# Design review: a nanobody against an Alphaproteobacteria toxin

The target was a toxin from Alphaproteobacteria, possibly a single domain of it: MAEFRLRPEADDDLASIWRWTLDRWSRNQADDYHDTLTAAMALLAEEPHRGQSAADIDEGLMRRTCNAHVIFYRLANHGIDVVRVLHAKMNWATHLKDDE

The starting nanobody, numbered sequentially along its chain, was: EVQLVESGGGLVQAGGSLRLFCAASGFTLSKYIIAWLRQAPGKRREWVALITTNGQTAYADSVKDRFTISRDNAKNTVSLQMNSLKPEDTAIYFCARLEKKGFALWGQGTQVTVSS

Structure prediction before any mutation:
């Protein structure tokens, strides 16, 4: 069984996205978007190679766009480790270097 | 207690159609994201289609425009209509429920064999 596991920073990212969406729209829309992001993570756990390399940011890092956000992850024995979930318009290098 | 059971598989000629069913017991299926995945002999399992709690659908590129996932809330089932079948679609087809760490609840699978 392939799993995705969230690093603490990615878990915080999802919580922030949920709260941001709740503040601007509704509980239902926030829940729906959270479900969309986690479905994308589950699909990546099943097929980790469907994302793109982000080695330009950090060796071994992978990424996959989901709506307005990008899921950054690494391959792992259990499936994937989700490193961050960042807005597509962010400067990713700045935020990902802080995750060391 | 909670269970998914697939049905509707079989042997079909290329160009034909089949409809698969995934029946849930012990939980309300519409409260979860449900996916169809498949595994051919000697290949990695791959996703096929999914349906979200609000009814949005997504498809793998290899089946897009040929397969349709739908949900019947009254019967607590998800179905996969498979049209224009190809030999490459031959596989065991599984339905699965999304949980916190991935797709964890799985059915036993149903065999689809497409002959030329």
């Amino acid at each position: 069984m392939a799993e995705f596991r969230l690093r603490p920073e990615a878990d915080d990212d999802l919580a922030s996205i949920w709260r941001w969406t709740l503040d601007r729209w509704s509980r239902n829309q926030a829940d729906d978007y959270h479900d969309t992001l986690t479905a994308a993570m589950a699909l990546l756990a099943e097929e980790p190679h469907r994302g793109q390399s982000a080695a330009d940011i950090d060796e071994g890092l992978m990424r996959r766009t989901c709506n307005a956000h990008v899921i950054f992850y690494r391959l792992a024995n259990h499936g994937i480790d989700v490193v961050r979930v960042l807005h597509a318009k962010m400067n990713w290098a700045t935020h990902l270097k802080d995750d060391e | 207690e909670v269970q998914l059971v697939e049905s509707g598989g079989g042997l079909v000629q290329a160009g034909g159609s089949l409809r698969l069913f995934c029946a849930a017991s012990g939980f309300t299926l519409s409260k979860y994201i449900i996916a169809w995945l498949r595994q051919a002999p000697g290949k990695r399992r791959e996703w096929v289609a999914l349906i979200t709690t609000n009814g949005q659908t997504a498809y793998a590129d290899s089946v897009k425009d040929r397969f349709t996932i739908s949900r019947d809330n009254a019967k607590n089932t998800v179905s996969l209509q498979m049209n224009s079948l190809k030999p490459e679609d031959t596989a065991i087809y599984f339905c699965a429920r999304l949980e916190k760490k991935g797709f964890a609840l799985w059915g036993q699978g149903t065999q689809v064999t497409v002959s030329s």

All structures and changes in binding described here were predicted, not measured.

## Step 1: Positions 58 and 101

The binder was changed from A to L at position 58 in CDR2 and from K to H at position 101 in CDR3. A58 had no steady target contact. K101 rested against target E3, made a backbone-to-backbone hydrogen bond with target F4 and lay near the like-charged target R5.

This variant was predicted to bind better and became the current lead. H101 kept the E3 and F4 contacts and added a hydrogen bond to the F4 backbone, while L58 stayed off the target. The added bond and relief of charge repulsion probably helped, though neither change was tested alone.

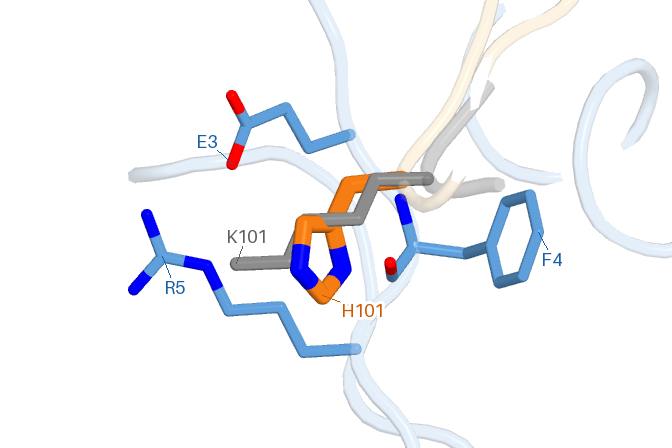
K to H at position 101 beside target E3, F4 and R5, with the old side chain gray, the new one orange and target residues blue. Only one of the repeated predictions is pictured each time, with dashes for its possible hydrogen bonds; the discussion ignores those that don't recur across predictions.

## Step 2: Positions 33, 98 and 102

The changes were I to L at position 33 in CDR1, plus L to M at position 98 and G to A at position 102 in CDR3. I33 lay against target D35 and L98 against target A42, while G102 grazed target A2, F4 and A42.

Following these changes, the complex showed impaired predicted binding. L33 shifted to target A39, M98 spread across target T38, A39 and A42, and A102 met target E3. Binder H101 moved from E3 to F4, and binder L37 lost target E46. The extra bulk may have displaced a fit that was already snug.

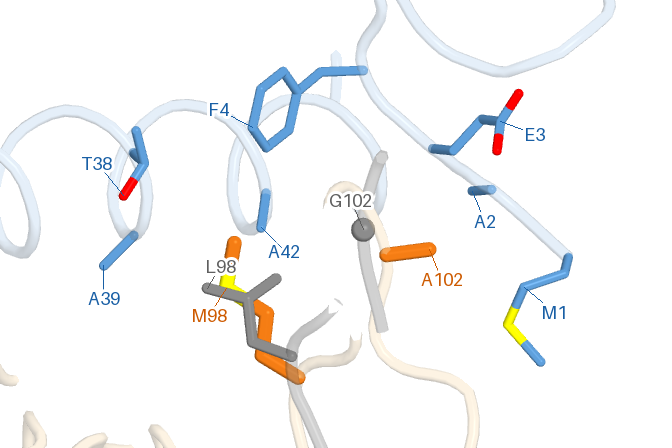
L to M at position 98 and G to A at position 102, with target E3, T38, A39 and A42.

## Step 3: Positions 56 and 100

This step combined Q to E at position 56 in CDR2 with K to R at position 100 in CDR3. Q56 hydrogen-bonded to target D32, and K100 only brushed target F4.

The variant's predicted affinity fell sharply, and no reliable pose emerged. Glutamate would replace a hydrogen-bond donor with a negative charge beside an aspartate. That repulsion was a plausible cause, though R100 may have contributed.

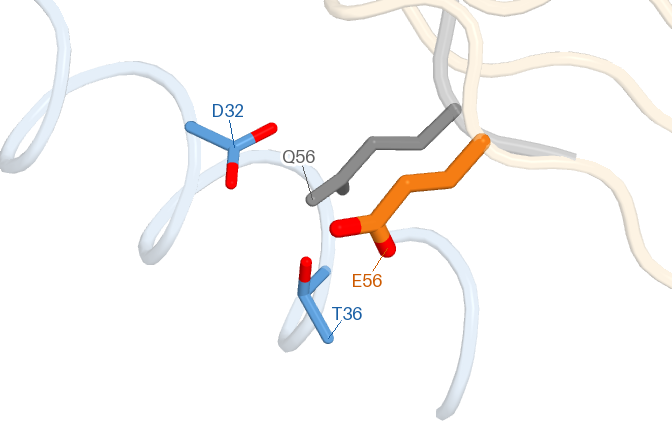
Q to E at position 56, with target D32 and T36.

## Step 4: Position 33

The only change was I to Y at position 33, where the isoleucine sat against target D35.

The model had this variant binding far worse, and could not place it with confidence. The space against the target helix was probably too shallow for an aromatic ring.

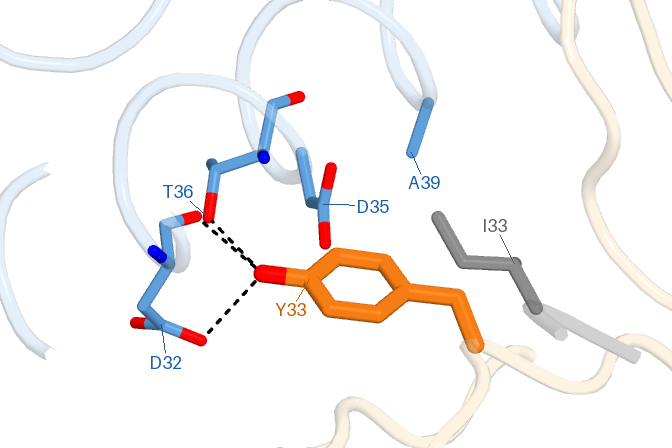
I to Y at position 33, with target D32, D35, T36 and A39.

## Step 5: Position 53

The binder was changed from T to R at position 53 in CDR2. The threonine hydrogen-bonded to target D35.

Following this change, predicted binding improved, and the variant became the current lead. R53 formed a salt bridge with D35, and binder T52 settled against the same residue. The gain belonged to this one change, most likely because a positive side chain complemented the acidic helix surface.

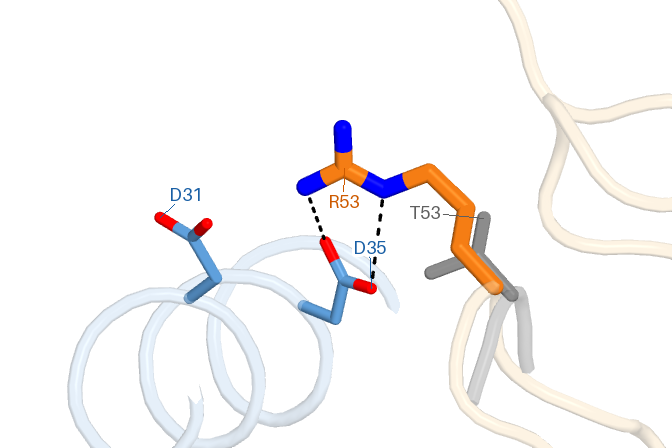
T to R at position 53, with target D31 and D35.

## Step 6: Positions 98 and 103

Both changes were in CDR3: L to M at position 98 and F to Y at position 103. L98 contacted target A42, and F103 covered target A42 and L43.

Computed affinity dropped steeply, leaving no trustworthy pose. Burying a tyrosine hydroxyl against this nonpolar patch could have been costly, but its effect could not be separated from the methionine's.

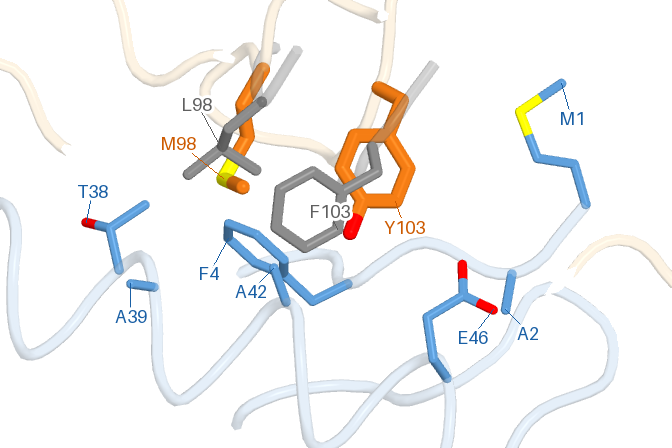
F to Y at position 103 and L to M at position 98, with target T38, A39, A42 and E46.

## Step 7: Positions 33 and 98

This step paired I to W at position 33 with L to I at position 98. The old residues touched target D35 and A42, respectively.

The variant was expected to bind far worse, and its placement was uncertain. Tryptophan probably crowded the helix, as tyrosine had seemed to. The earlier branching of isoleucine's side chain might also have fitted poorly at 98.

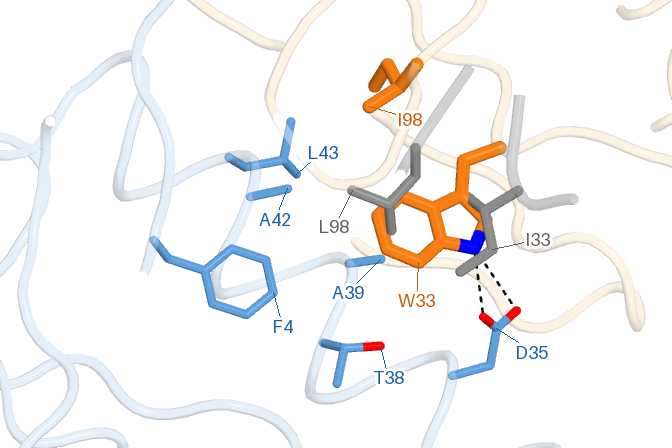
I to W at position 33 and L to I at position 98, with target D35, A39 and A42.

## Step 8: Positions 31 and 56

The changes were K to N at position 31 in CDR1 and Q to S at position 56. K31 had no lasting contact, and in the current lead Q56 leaned on target D32.

With both in place, the modelled complex showed improved binding and became the current lead. S56 and binder T52 hydrogen-bonded to D32, while binder N54 lost its bond there. Binder R53 added packing and a backbone hydrogen bond with target D35. The short serine probably let CDR2 sit closer, although N31, still off the target, could have acted indirectly.

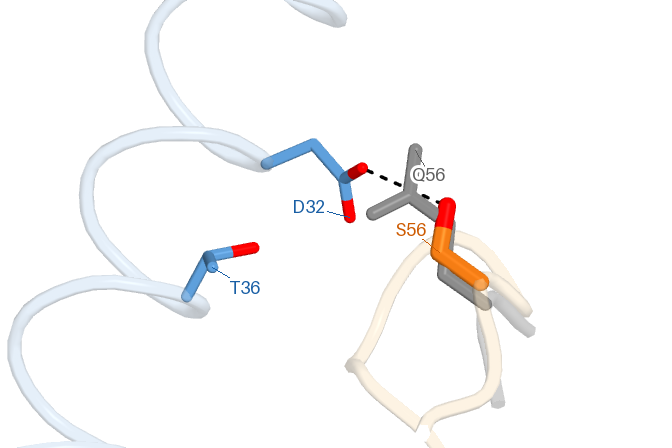
Q to S at position 56, with target D32 and T36.

## Step 9: Positions 102 and 104

CDR3 received G to S at position 102 and A to D at position 104. G102 lightly touched target A2, F4 and A42, and A104 held no steady contact.

Predicted affinity was roughly maintained, so the current lead stayed. S102 lay against target M1 and E3, and D104 skimmed M1. Binder F103 gained target E46, but binder R53 lost its packing on target D35. These and other nearby shifts may have cancelled out.

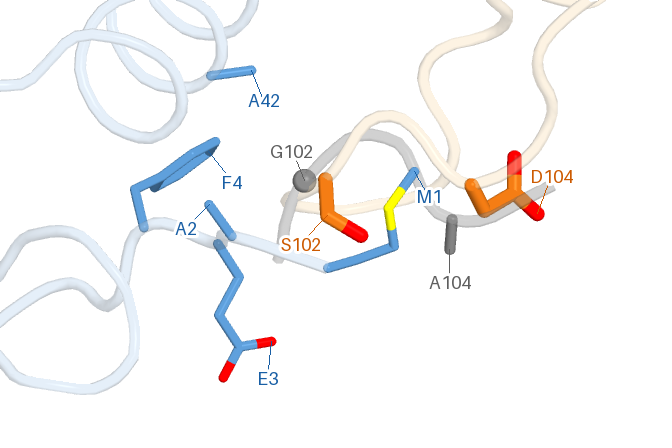
G to S at position 102 and A to D at position 104, with target M1, A2, E3 and F4.

## Step 10: Positions 34, 54 and 104

The changes were I to V at position 34 in CDR1, N to G at position 54 in CDR2 and A to D at position 104. Only N54 had a steady contact, a hydrogen bond to the backbone of target N28.

This variant was predicted to bind better and became the current lead. G54 hydrogen-bonded through its backbone to target D32, D104 grazed target M1, and V34 remained out of contact. Binder F103 and W106 gained target E46, H101 traded target E3 for F4, and R53 again lost its packing on target D35. Glycine's flexibility may have helped the loop turn toward D32, but its contribution was not isolated.

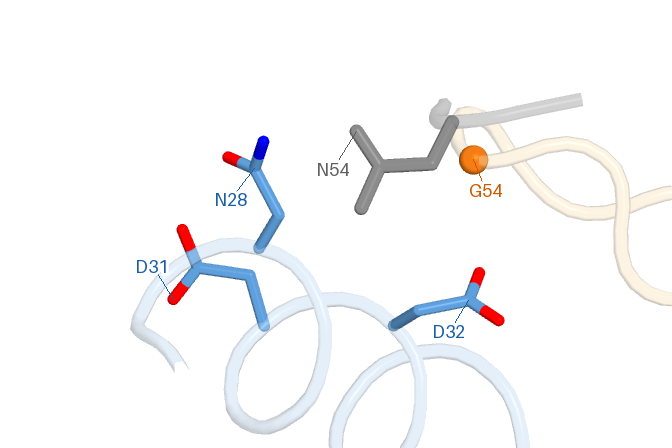
N to G at position 54, with target N28, D31 and D32.

## Step 11: Positions 53 and 103

This step combined R to A at position 53 with F to K at position 103. R53 held target D35 by a salt bridge and a backbone hydrogen bond, and F103 lay across target A42, L43 and E46.

Following these changes, predicted binding was severely impaired, with no dependable pose. Alanine could not form the salt bridge, and lysine would bring a charge to a largely nonpolar patch. Either might have been enough.

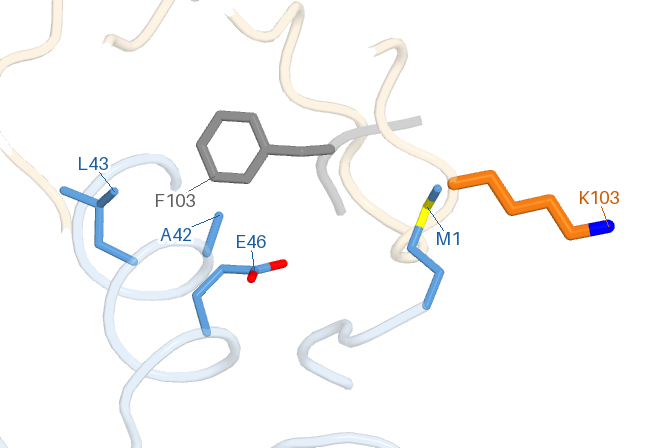
F to K at position 103, laid onto the earlier design's pose, with target A42, L43 and E46.

## Step 12: Position 33

The single change was I to A at position 33, which by now touched target D35 and A39.

Computed affinity was about the same, and the current lead was kept. A33 made no steady contact, and binder R53 lost its backbone bond to D35. However, binder T52 reached target T36, and binder L58 reached target T36 and A40. Neighbors apparently compensated, suggesting that this position tolerated shrinking far better than enlargement.

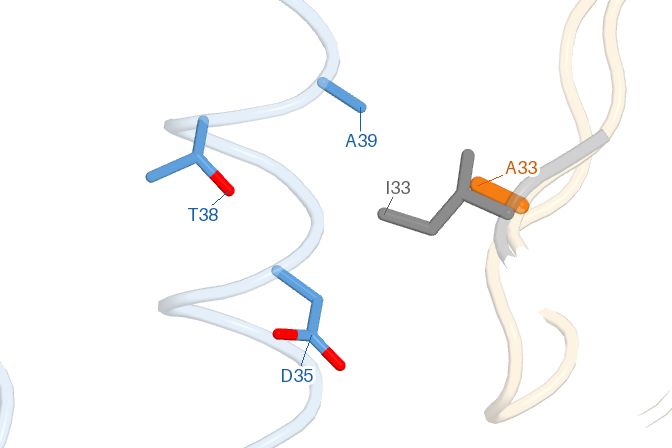
I to A at position 33, with target D35, T38 and A39.

## Step 13: Positions 50 and 104

The changes were L to R at position 50 in CDR2 and D to I at position 104. L50 sat on target A39 and L43, while D104 had only a glancing contact with target M1.

The model had this variant binding far worse. R50 merely brushed target T36, A39 and L43, and I104 met target E3. Despite some new contacts elsewhere, binder L98, H101 and F103 lost target A42, F4 and E46, respectively. A long, charged side chain on the hydrophobic patch was the likelier cause, though I104 could have shared in it.

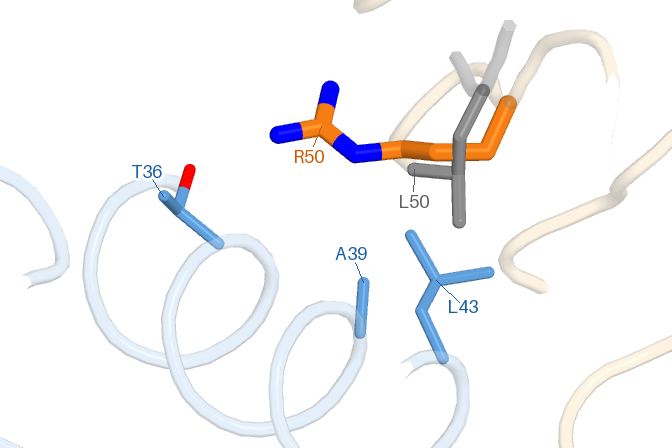
L to R at position 50, with target T36, A39 and L43.

## Step 14: Position 56

The only change was S to V at position 56, where the serine hydrogen-bonded to target D32.

After this change, the complex showed weaker predicted binding. V56 rested against D32 but had no hydroxyl to offer it. Binder T52 also lost its bond to D32, and binder R53 its backbone bond to target D35. Serine therefore seemed to support the surrounding polar network.

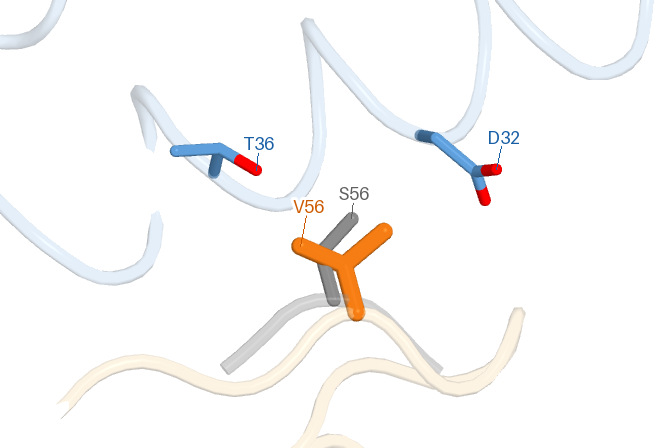
S to V at position 56, with target D32 and T36.

## Step 15: Positions 56 and 104

This step paired S to G at position 56 with D to N at position 104. S56 bonded to target D32, and D104 grazed target M1.

Predicted affinity decreased greatly. G56 scarcely reached D32, while N104 touched M1 as lightly as before. Losing the hydroxyl was the visible explanation, but greater loop flexibility or the missing charge at 104 may have added to it.

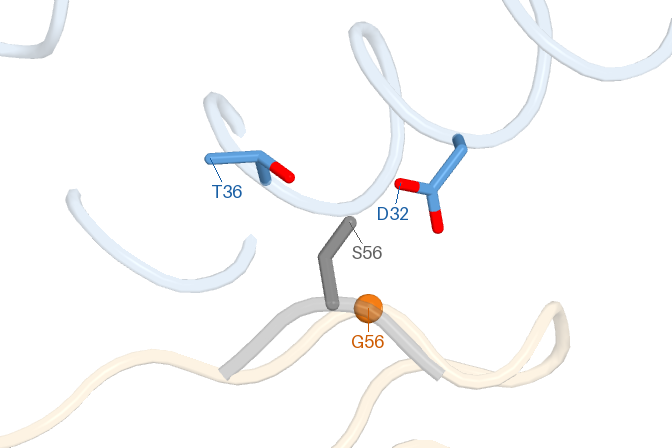
S to G at position 56, with target D32 and T36.

## Step 16: Positions 56 and 100

The changes were S to Q at position 56, restoring the starting residue, and K to R at position 100. S56 bonded to target D32, and K100 brushed target F4.

This variant was expected to bind far worse. Q56 only skimmed target D32 and T36, and R100 stayed marginal at F4. Glutamine was probably too long to reproduce serine's bond, although arginine at 100 was never tested alone.

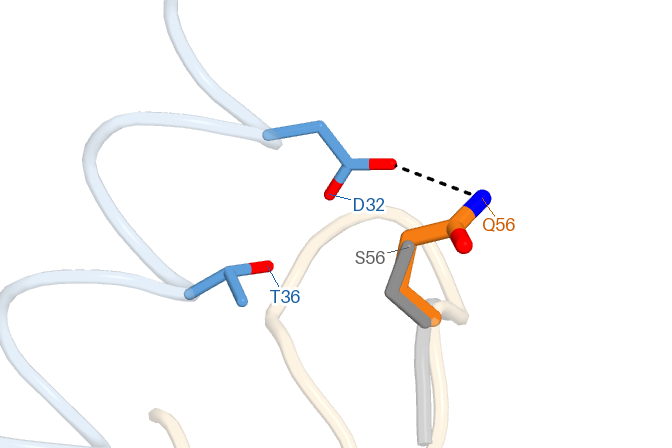
S to Q at position 56, with target D32 and T36.

## Step 17: Positions 57 and 104

This step combined T to I at position 57 in CDR2 with D to S at position 104. T57 had no steady contact, and D104 was just within reach of target M1.

Following these changes, modelled binding was impaired. Neither new residue held onto the target. Binder F103 and W106 lost target E46 while binder L37 gained it, and H101 slid from target F4 to E3. D104 may have helped position CDR3, but direct contacts did not explain the loss.

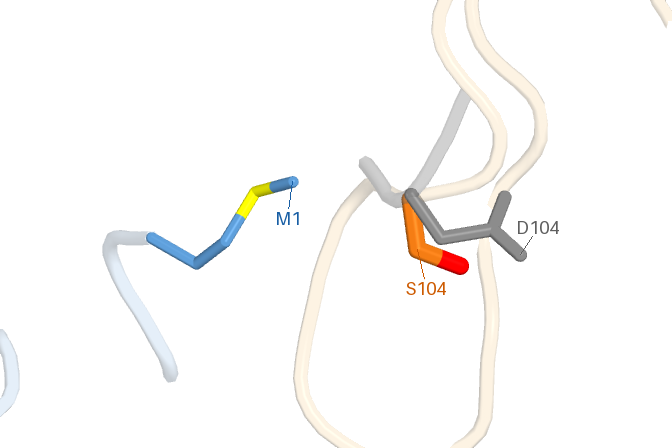
D to S at position 104, with target M1.

## Step 18: Positions 29 and 56

The changes were L to V at position 29 in CDR1 and S to Q at position 56. L29 made no steady contact, and S56 bonded to target D32.

The variant's predicted affinity fell a long way. Q56 hydrogen-bonded to target T36 instead, binder R44 met target H49, and V29 stayed off the target. The new contacts apparently could not replace the D32 bond, though V29 might also have disturbed CDR1.

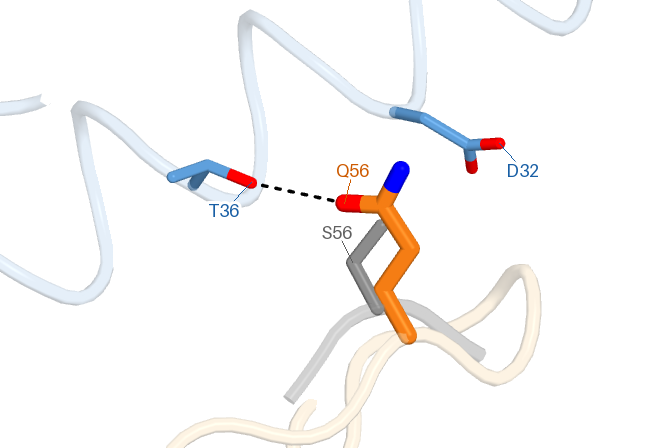
S to Q at position 56, with target D32 and T36.

## Step 19: Positions 53, 101 and 104

The changes were R to T at position 53, H to K at position 101 and D to S at position 104. R53 gripped target D35, H101 packed and hydrogen-bonded against target F4, and D104 grazed target M1.

The variant was predicted to bind far worse. T53 hardly touched D35, and S104 lost contact. K101 kept the backbone pairing with F4 but lost the additional bond and leaned on target E3. Binder W106 moved from target E46 to M1, while the binder's own E46 formed a salt bridge with target R50 near the like-charged target E47. Undoing the interactions at 53 and 101 probably explained much of the decline.

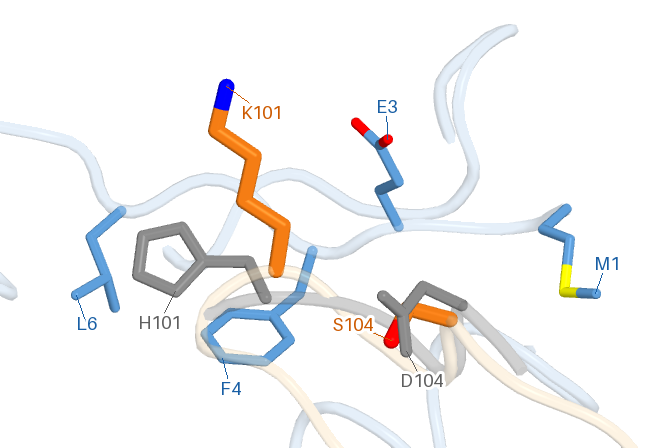
H to K at position 101 and D to S at position 104, with target M1, E3, F4 and L6.

## The final design

The best design overall came from step 10: EVQLVESGGGLVQAGGSLRLFCAASGFTLSNYIVAWLRQAPGKRREWVALITRGGSTLYADSVKDRFTISRDNAKNTVSLQMNSLKPEDTAIYFCARLEKHGFDLWGQGTQVTVSS

It carried N31, V34, R53, G54, S56, L58, H101 and D104. Its interface was modelled with confidence, and it was predicted to bind far better than the starting nanobody.

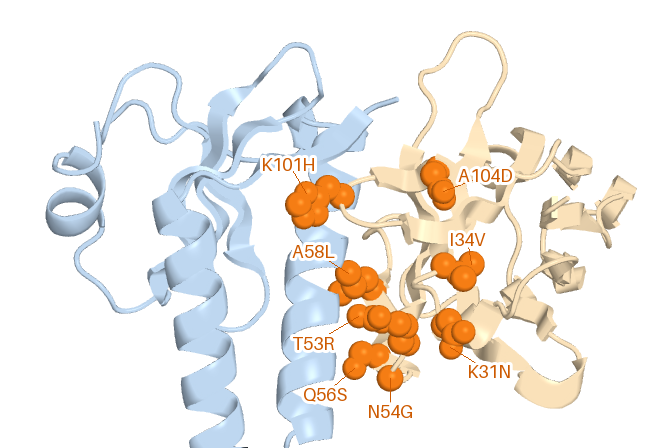
The final complex, with the target pale blue, the binder pale orange and side chains that differ from the start as orange spheres.

## What this target wants

The predictions favored a compact, hydrogen-bonding CDR2 against target D32 and D35. Binder T52, S56 and the G54 backbone engaged D32, while R53 supplied a positive charge for D35. Arginine over threonine at 53 and serine over valine at 56 were the clearest preferences, since each was tested alone.

Further along the helix, the favored designs covered target A39, A42 and L43 with hydrophobic binder residues: W47, L50, L98 and F103. Binder R45, F103 and W106 met target E46, and H101 paired with the target strand at F4. D104 was worth retaining, although its role remained unclear.

The predictions argued against aromatic residues at 33, where isoleucine or alanine sufficed. With less certainty, because other changes came along, they also disfavored acidic, long or absent side chains at 56, charges at 50 or 103, and replacements for L98.